The target is Down syndrome cell adhesion molecule-like, from Euarchontoglires.

Target sequence: PDGPPQEVHLEPISSQSIRVTWKAPKKHLQNGIIRGYQIGYREYSTGGNFQFNIISIDTTGDSEVYTLDNLHKFTQYGLVVQACNRAGTGPSSQEIITTTLEDVPSYPPENVQAIATSPESISISWSTLSKEALNGILQGFRVIYWANLMDG

Starting nanobody, numbered sequentially along the chain: QVQLVESGGGLVQAGGSLRLSCAASGRTSGLLITGWFRQAQGKEREFVATIFWFDGKTYYTNSVKGRFTISRDDATNTVYLQMNSLKPEDTAIYYCAAAFSITDDEYDQPSAYDYWGQGTQVTVSS

Predicted starting complex, target first:
Amino acid sequence: PDGPPQEVHLEPISSQSIRVTWKAPKKHLQNGIIRGYQIGYREYSTGGNFQFNIISIDTTGDSEVYTLDNLHKFTQYGLVVQACNRAGTGPSSQEIITTTLEDVPSYPPENVQAIATSPESISISWSTLSKEALNGILQGFRVIYWANLMDG
Amino acid sequence: QVQLVESGGGLVQAGGSLRLSCAASGRTSGLLITGWFRQAQGKEREFVATIFWFDGKTYYTNSVKGRFTISRDDATNTVYLQMNSLKPEDTAIYYCAAAFSITDDEYDQPSAYDYWGQGTQVTVSS
Repeated sequence: PDGPPQEVHLEPISSQSIRVTWKAPKKHLQNGIIRGYQIGYREYSTGGNFQFNIISIDTTGDSEVYTLDNLHKFTQYGLVVQACNRAGTGPSSQEIITTTLEDVPSYPPENVQAIATSPESISISWSTLSKEALNGILQGFRVIYWANLMDG
Repeated sequence: QVQLVESGGGLVQAGGSLRLSCAASGRTSGLLITGWFRQAQGKEREFVATIFWFDGKTYYTNSVKGRFTISRDDATNTVYLQMNSLKPEDTAIYYCAAAFSITDDEYDQPSAYDYWGQGTQVTVSS
């Protein structure tokens, strides 16, 4: 094909999956029967090479949908789509960006310390989570405390 | 499906301030970007400011840099536009817009956004 797939849209549907929808290239640019598509994806922040999933189709429909899964949680991805005919693979769509959904943090805060600052006050400190452990936008911390009764 | 509702518009004297709010409801998890556009009477809708949810990165049109600040509240799915040192040329309907994905480098194009609010009027008198 001499043209890219059209109307490429992404919708994150879980912390590790993205729904991809697109339409076939303009008919005059297909240059034969479209036999399938390639979806290229990469972690956008790294700027690395695309990884490609090959999709064969057996329908003549204009619109396609595919779920890209096994992705990293809360991670920004760039995707491209290419159409394929018997002669080969056509040009990529423009790179489109989305982010997989949030999930619970993988690890707790580190270096939790509590220091008595007066007979009636405690100062609590901790190290924040690494970016790889957050799986989402950090919204805060919850400190849970209770008193142990003194009998020894 | 995402619904966006703007608030905070009104009449203000030149040099004054307003804070616009854009509250998102419905399926809001996974939004990539939320921003503000404005349309003065007889003019095309123009980019004002936008914020990426992933890293909090912000972009502004040149005419509002230093005067407007976009911010977000993740807990309430709300984006704010703090407008300071307002000028009569800031008079417009302000629209909130959002998307789950955008084509690279098109954050300032209205066509890149999938969901739009109804708009809120901002009028700056001299």

All structures and binding outcomes here are predictions, with no measured affinities behind them.

## Mutant 1: R27H and S29W

For R27H with S29W, both in the nanobody's CDR1, predicted binding to the target is lower. In the starting design, R27 forms a salt bridge with target E11, while S29 only grazes target L101. The mutant cannot be placed reliably on the target. A shorter, mostly neutral histidine would struggle to keep the bridge, though the bulky tryptophan may also contribute. The starting design remains the running best.

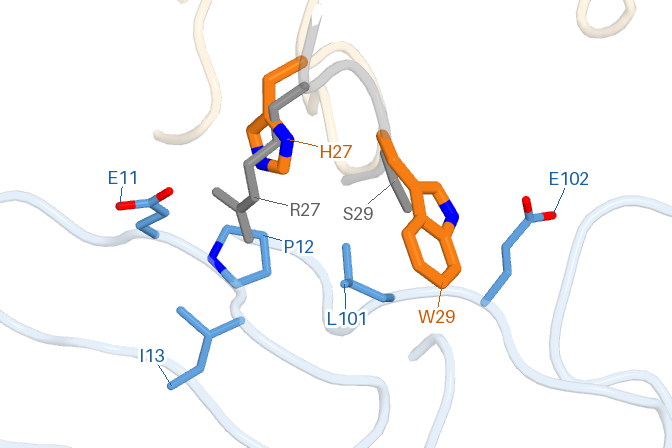
R27H and S29W near target E11 and L101, with old side chains in gray, new ones in orange and target residues in blue. In every panel, a dashed line is a polar contact in that particular model; the text follows the consensus of the predictions, so the two can differ.

## Mutant 2: F100Y

The predicted consequence of F100Y in CDR3 is preserved binding. F100 rests against target P12 and makes a backbone hydrogen bond to target T98. Tyrosine keeps the bond but loses the P12 contact, apparently at little cost. The change is not kept.

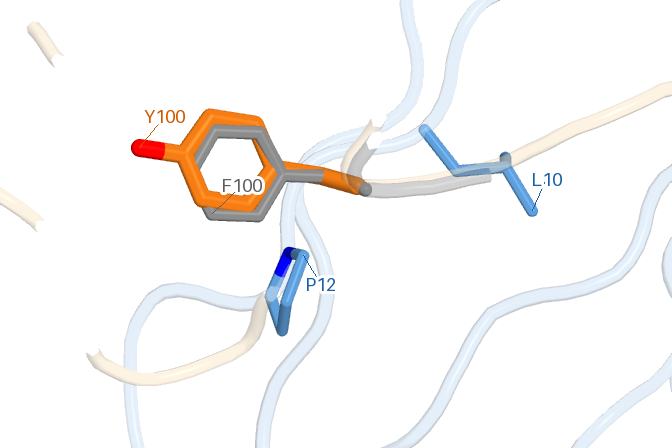
F100Y beside target L10 and P12.

## Mutant 3: S101I and I102L

The sequence containing S101I and I102L in CDR3 is predicted to bind far more loosely. S101 lies against target L10 and I96 and hydrogen-bonds to the L10 backbone, while I102 pairs backbone to backbone with target I97. The loop thus holds two target strands at once. The mutant has no dependable binding mode, perhaps because isoleucine adds bulk at 101 and removes the hydroxyl, though leucine may share the blame. Both changes are dropped.

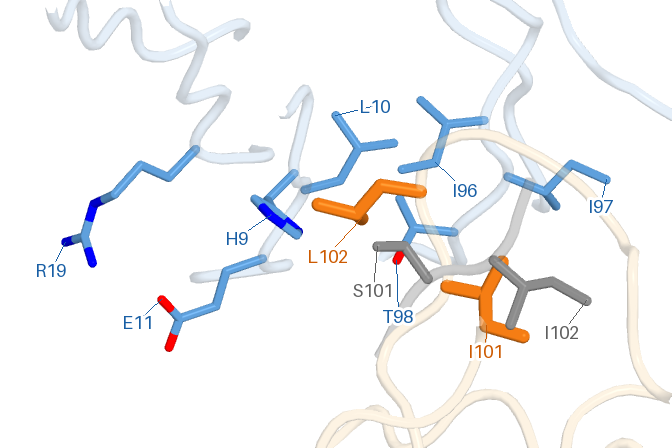
S101I and I102L, laid onto the earlier design's pose, near target L10, I96 and I97.

## Mutant 4: S101T and I102Y

The bottom line on S101T with I102Y is much poorer predicted binding. Again the complex is too uncertain to show what replaces the bonds to target L10 and I97. Threonine retains a hydroxyl, so that group alone does not rescue the pair. Its extra methyl or the large ring at 102 could crowd the strands, and neither is kept.

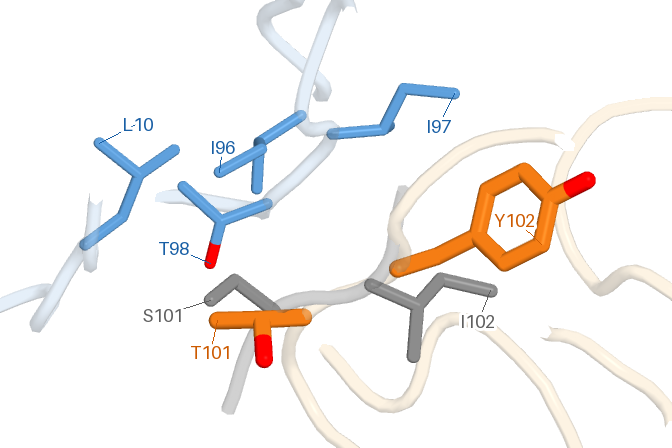
S101T and I102Y beside target L10, I96, I97 and T98.

## Mutant 5: S29D and F52Y

For S29D in CDR1 with F52Y in CDR2, computed binding is steady. D29 sits more firmly against target L101 than serine does, but brings its negative charge near target E102, so the effects may cancel. Either ring at 52 only brushes target Q76. The starting design stands.

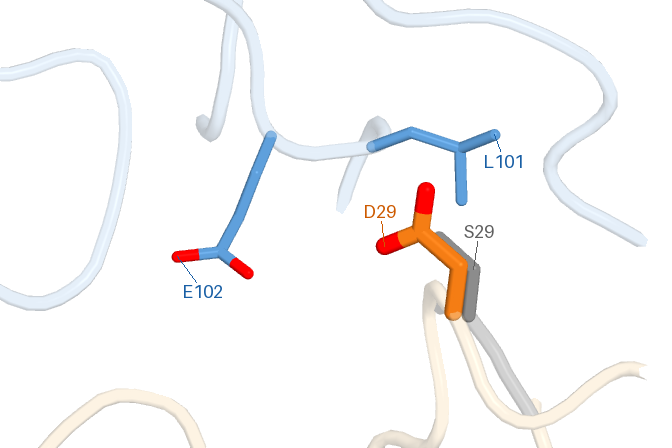
S29D near target L101 and E102.

## Mutant 6: R27M

R27M alone is predicted to weaken binding. Methionine offers a long, flexible side chain but cannot form arginine's salt bridge with target E11, and the mutant finds no well-defined position on the target. This suggests that the positive charge matters, and R27 stays.

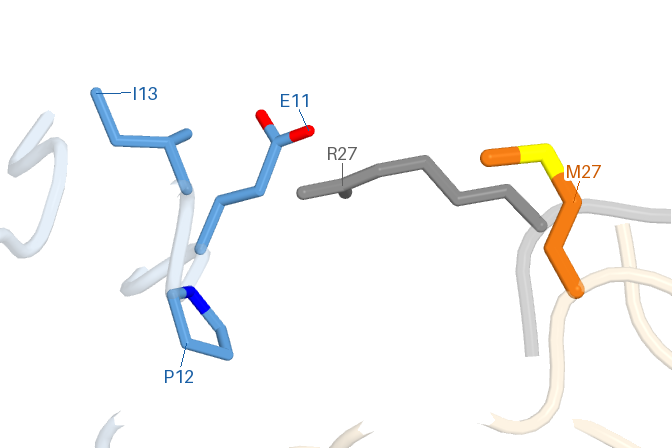
R27M beside target E11, P12 and I13.

## Mutant 7: T103I and D114R

The sequence containing T103I and D114R, both in CDR3, is predicted to bind more tightly. T103 touches target Q94, whereas isoleucine also reaches target I96, a good hydrophobic partner. D114 has no lasting contact, and arginine just skims target H9.

Elsewhere, F100 gains contact with target E11. The nanobody's D104 loses its backbone bond to target E95, but also escapes that residue's like charge. The gain cannot be assigned to either change alone, and both enter the running best.

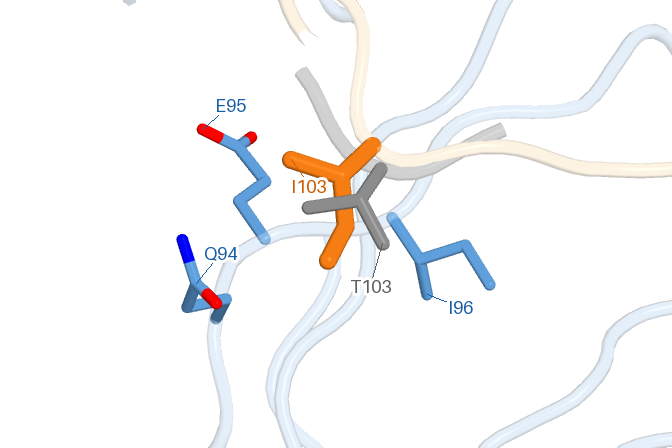
T103I beside target Q94, E95 and I96.

## Mutant 8: F54D and E106H

On balance, F54D in CDR2 with E106H in CDR3 leaves predicted binding about the same. F54 lies against target F74 and T99, and aspartate keeps both contacts while adding a hydrogen bond to T99. Histidine at 106, like glutamate, is only marginally in touch with target Q94. The nanobody's L32 loses contact with target T98, which may offset the new bond. The pair is set aside.

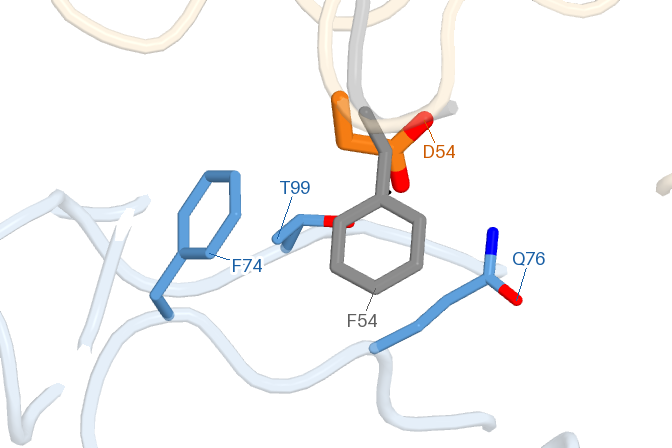
F54D near target F74, Q76 and T99.

## Mutant 9: S29Q and I103V

For S29Q with I103V, modelled binding is steady. The longer glutamine settles against target L101, and R114 makes fuller contact with target H9. Valine at 103 keeps target Q94 but falls short of I96. Small gains and a small loss may balance, and the running best is unchanged.

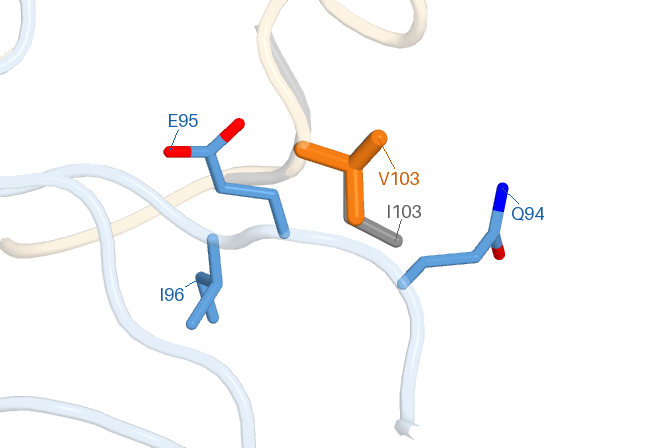
I103V beside target Q94, E95 and I96.

## Mutant 10: S29Q and D104V

The predicted consequence of S29Q with D104V is strengthened binding. Q29 again lies against target L101. In CDR3, D104 contacts target Y44 and I97 and hydrogen-bonds to Y44, and valine gives up the bond while keeping both neighbours.

An aromatic ring and an isoleucine plausibly suit valine better than a carboxylate, which is costly to strip of water. Neither change is tested alone, so the credit stays with the pair, and both join the running best.

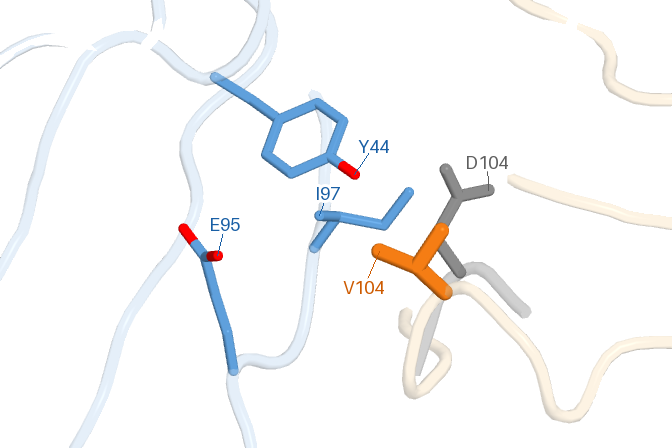
D104V near target Y44, E95 and I97.

## Mutant 11: L32M and I103D

The sequence containing L32M in CDR1 and I103D is expected to bind far more loosely. Methionine keeps leucine's contacts with target I97 and T98. Aspartate at 103 gains a hydrogen bond to target Q94 but loses I96. Valine also lacks the I96 contact, in a mutant with no such penalty, so the likelier problem is a charge beside a hydrophobic patch. A cost from methionine cannot be excluded, and both are dropped.

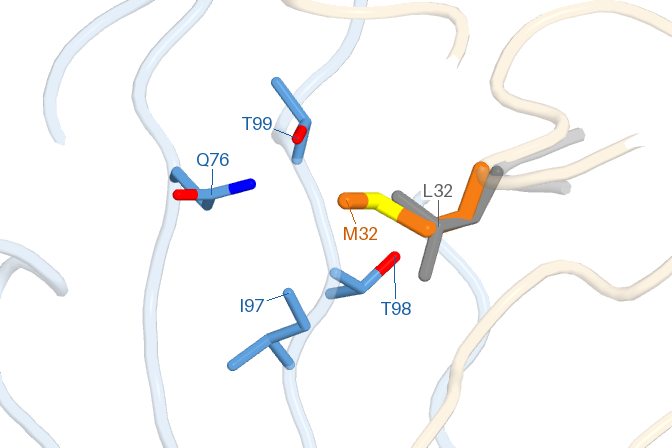
L32M beside target Q76, I97, T98 and T99.

## Mutant 12: Q29K and R114W

Taken together, Q29K and R114W leave computed binding essentially unaffected. Lysine has a more tenuous contact with target L101 than glutamine does, while tryptophan lies against target H9 more fully than arginine. These effects may cancel, or both may be minor. The running best keeps Q29 and R114.

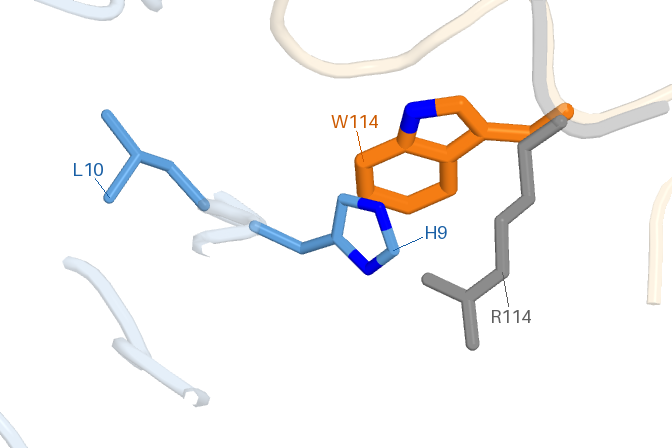
R114W near target H9 and L10.

## Mutant 13: S101G and E106L

For S101G with E106L, predicted binding is lower. Glycine loses serine's hydrogen bond to the target L10 backbone and makes only glancing contact with L10 and the I96 to T98 stretch. Leucine at 106 loses the faint contact with target Q94, and L32 slips off target T98. The missing serine, together with glycine's flexibility, is the more plausible cause. Neither change is kept.

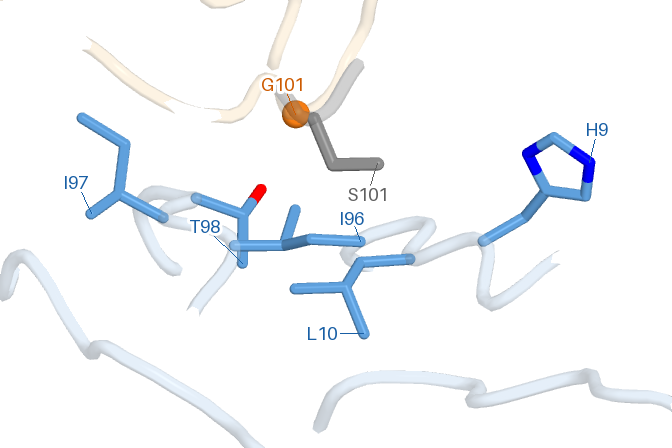
S101G near target L10, I96, I97 and T98.

## Mutant 14: F54D

F54D, now on its own, is predicted to strengthen binding. Aspartate keeps the ring's contacts with target F74 and T99 and hydrogen-bonds to both Q76 and T99, although L32 again loses target T98. The carboxylate seems to make use of polar groups that phenylalanine cannot bond to.

Mutant 8 lacks the Q76 bond, but it also carries E106H and has different residues at 29 and 104, so the source of the difference is uncertain. D54 enters the running best.

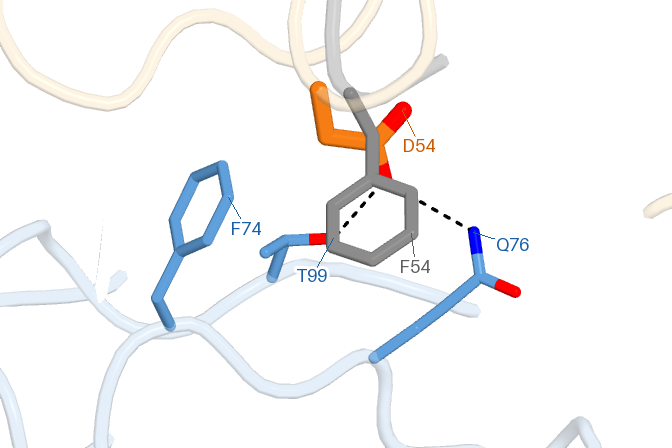
F54D beside target F74, Q76 and T99.

## Mutant 15: D54T and I103A

The sequence containing D54T and I103A is predicted to bind more loosely. Threonine still touches target T99 but loses F74 and the hydrogen bonds to Q76 and T99. Alanine keeps target Q94 but cannot reach I96, and S101 loses I96 as well. A new hydrogen bond from the nanobody's D105 to Q94 apparently fails to compensate. Either change could be responsible, and both are discarded.

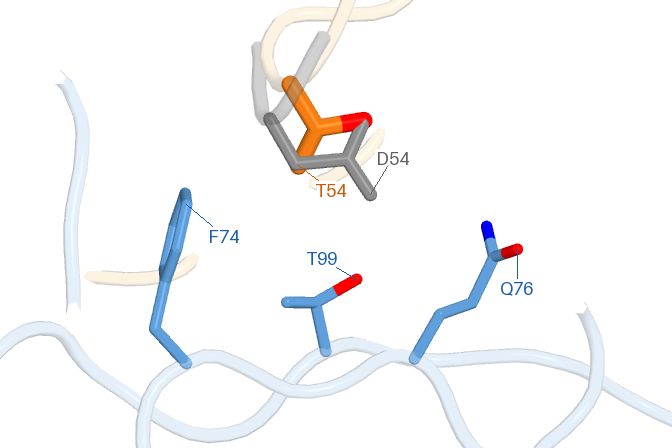
D54T near target F74, Q76 and T99.

## Mutant 16: R27E and S101T

The bottom line on R27E with S101T is much poorer predicted binding. The running best has R27 bridging to target E11 and S101 bonded to the L10 backbone, whereas the mutant yields no trustworthy complex. Glutamate would face a like charge at E11, and threonine may crowd the space by L10 and I96. Their costs cannot be separated, and neither is kept.

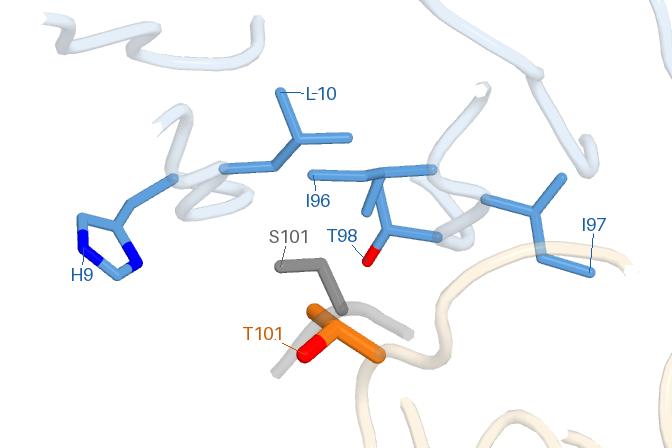
S101T beside target H9, L10, I96 and I97.

## Mutant 17: D54S and S101D

For D54S with S101D, modelled binding is lower. Serine at 54 retains only target F74, losing the bonds to Q76 and T99. Aspartate at 101 preserves serine's contacts, including the L10 backbone bond, and adds a hydrogen bond to target H9. L32 regains target T98, while F100 loses target E11. The losses at 54 could explain the result, though partly burying a charge at 101 may also cost something. The pair is not adopted.

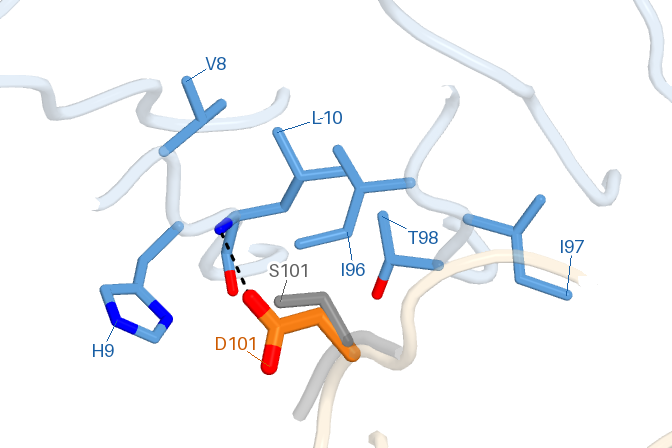
S101D near target H9, L10, I96 and I97.

## The overall best design

The best design is mutant 14, which carries S29Q, F54D, T103I, D104V and D114R. It is predicted to bind far better than the starting nanobody, and its interface is modelled with confidence.

Final sequence: QVQLVESGGGLVQAGGSLRLSCAASGRTQGLLITGWFRQAQGKEREFVATIFWDDGKTYYTNSVKGRFTISRDDATNTVYLQMNSLKPEDTAIYYCAAAFSIIVDEYDQPSAYRYWGQGTQVTVSS

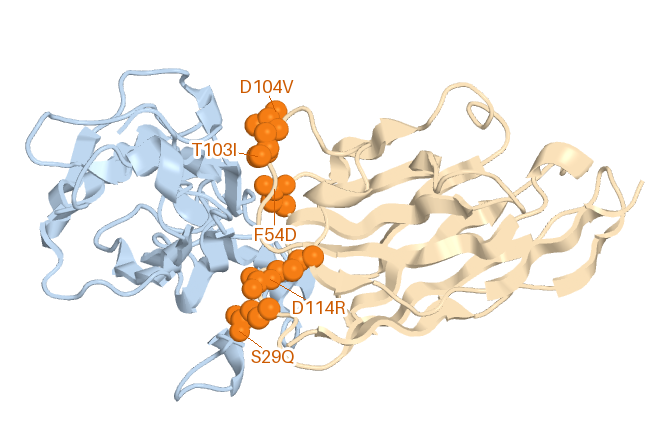
The whole final complex, with the target in pale blue, the nanobody in pale orange and side chains that differ from the start as orange spheres.

## What this target wants

The predictions favor a CDR3 that lies along the target's strands, with backbone hydrogen bonds from F100 to target T98 and from I102 to target I97. Phenylalanine and tyrosine both serve at 100. Small, polar serine is preferred at 101, where it bonds to the target L10 backbone, and isoleucine is the safest choice at 102. Every mutant altering these last two positions fares worse, though always with two changes at once.

Next along the loop, the models favor branched hydrophobic side chains: isoleucine at 103 against target Q94 and I96, and valine at 104 against target Y44 and I97. L32 in CDR1 also covers I97.

The clearest preferences, each supported by a single change, are arginine at 27 for target E11 and aspartate at 54 for target Q76 and T99. Positions 29 and 114, beside target L101 and H9, appear more forgiving.

The predictions argue against removing or reversing the charge at 27, putting glycine or a branched residue at 101, placing an acid or alanine at 103, and trading D54 for serine or threonine. An added hydrogen bond does not by itself improve predicted binding, and seems most useful when the surrounding contacts survive.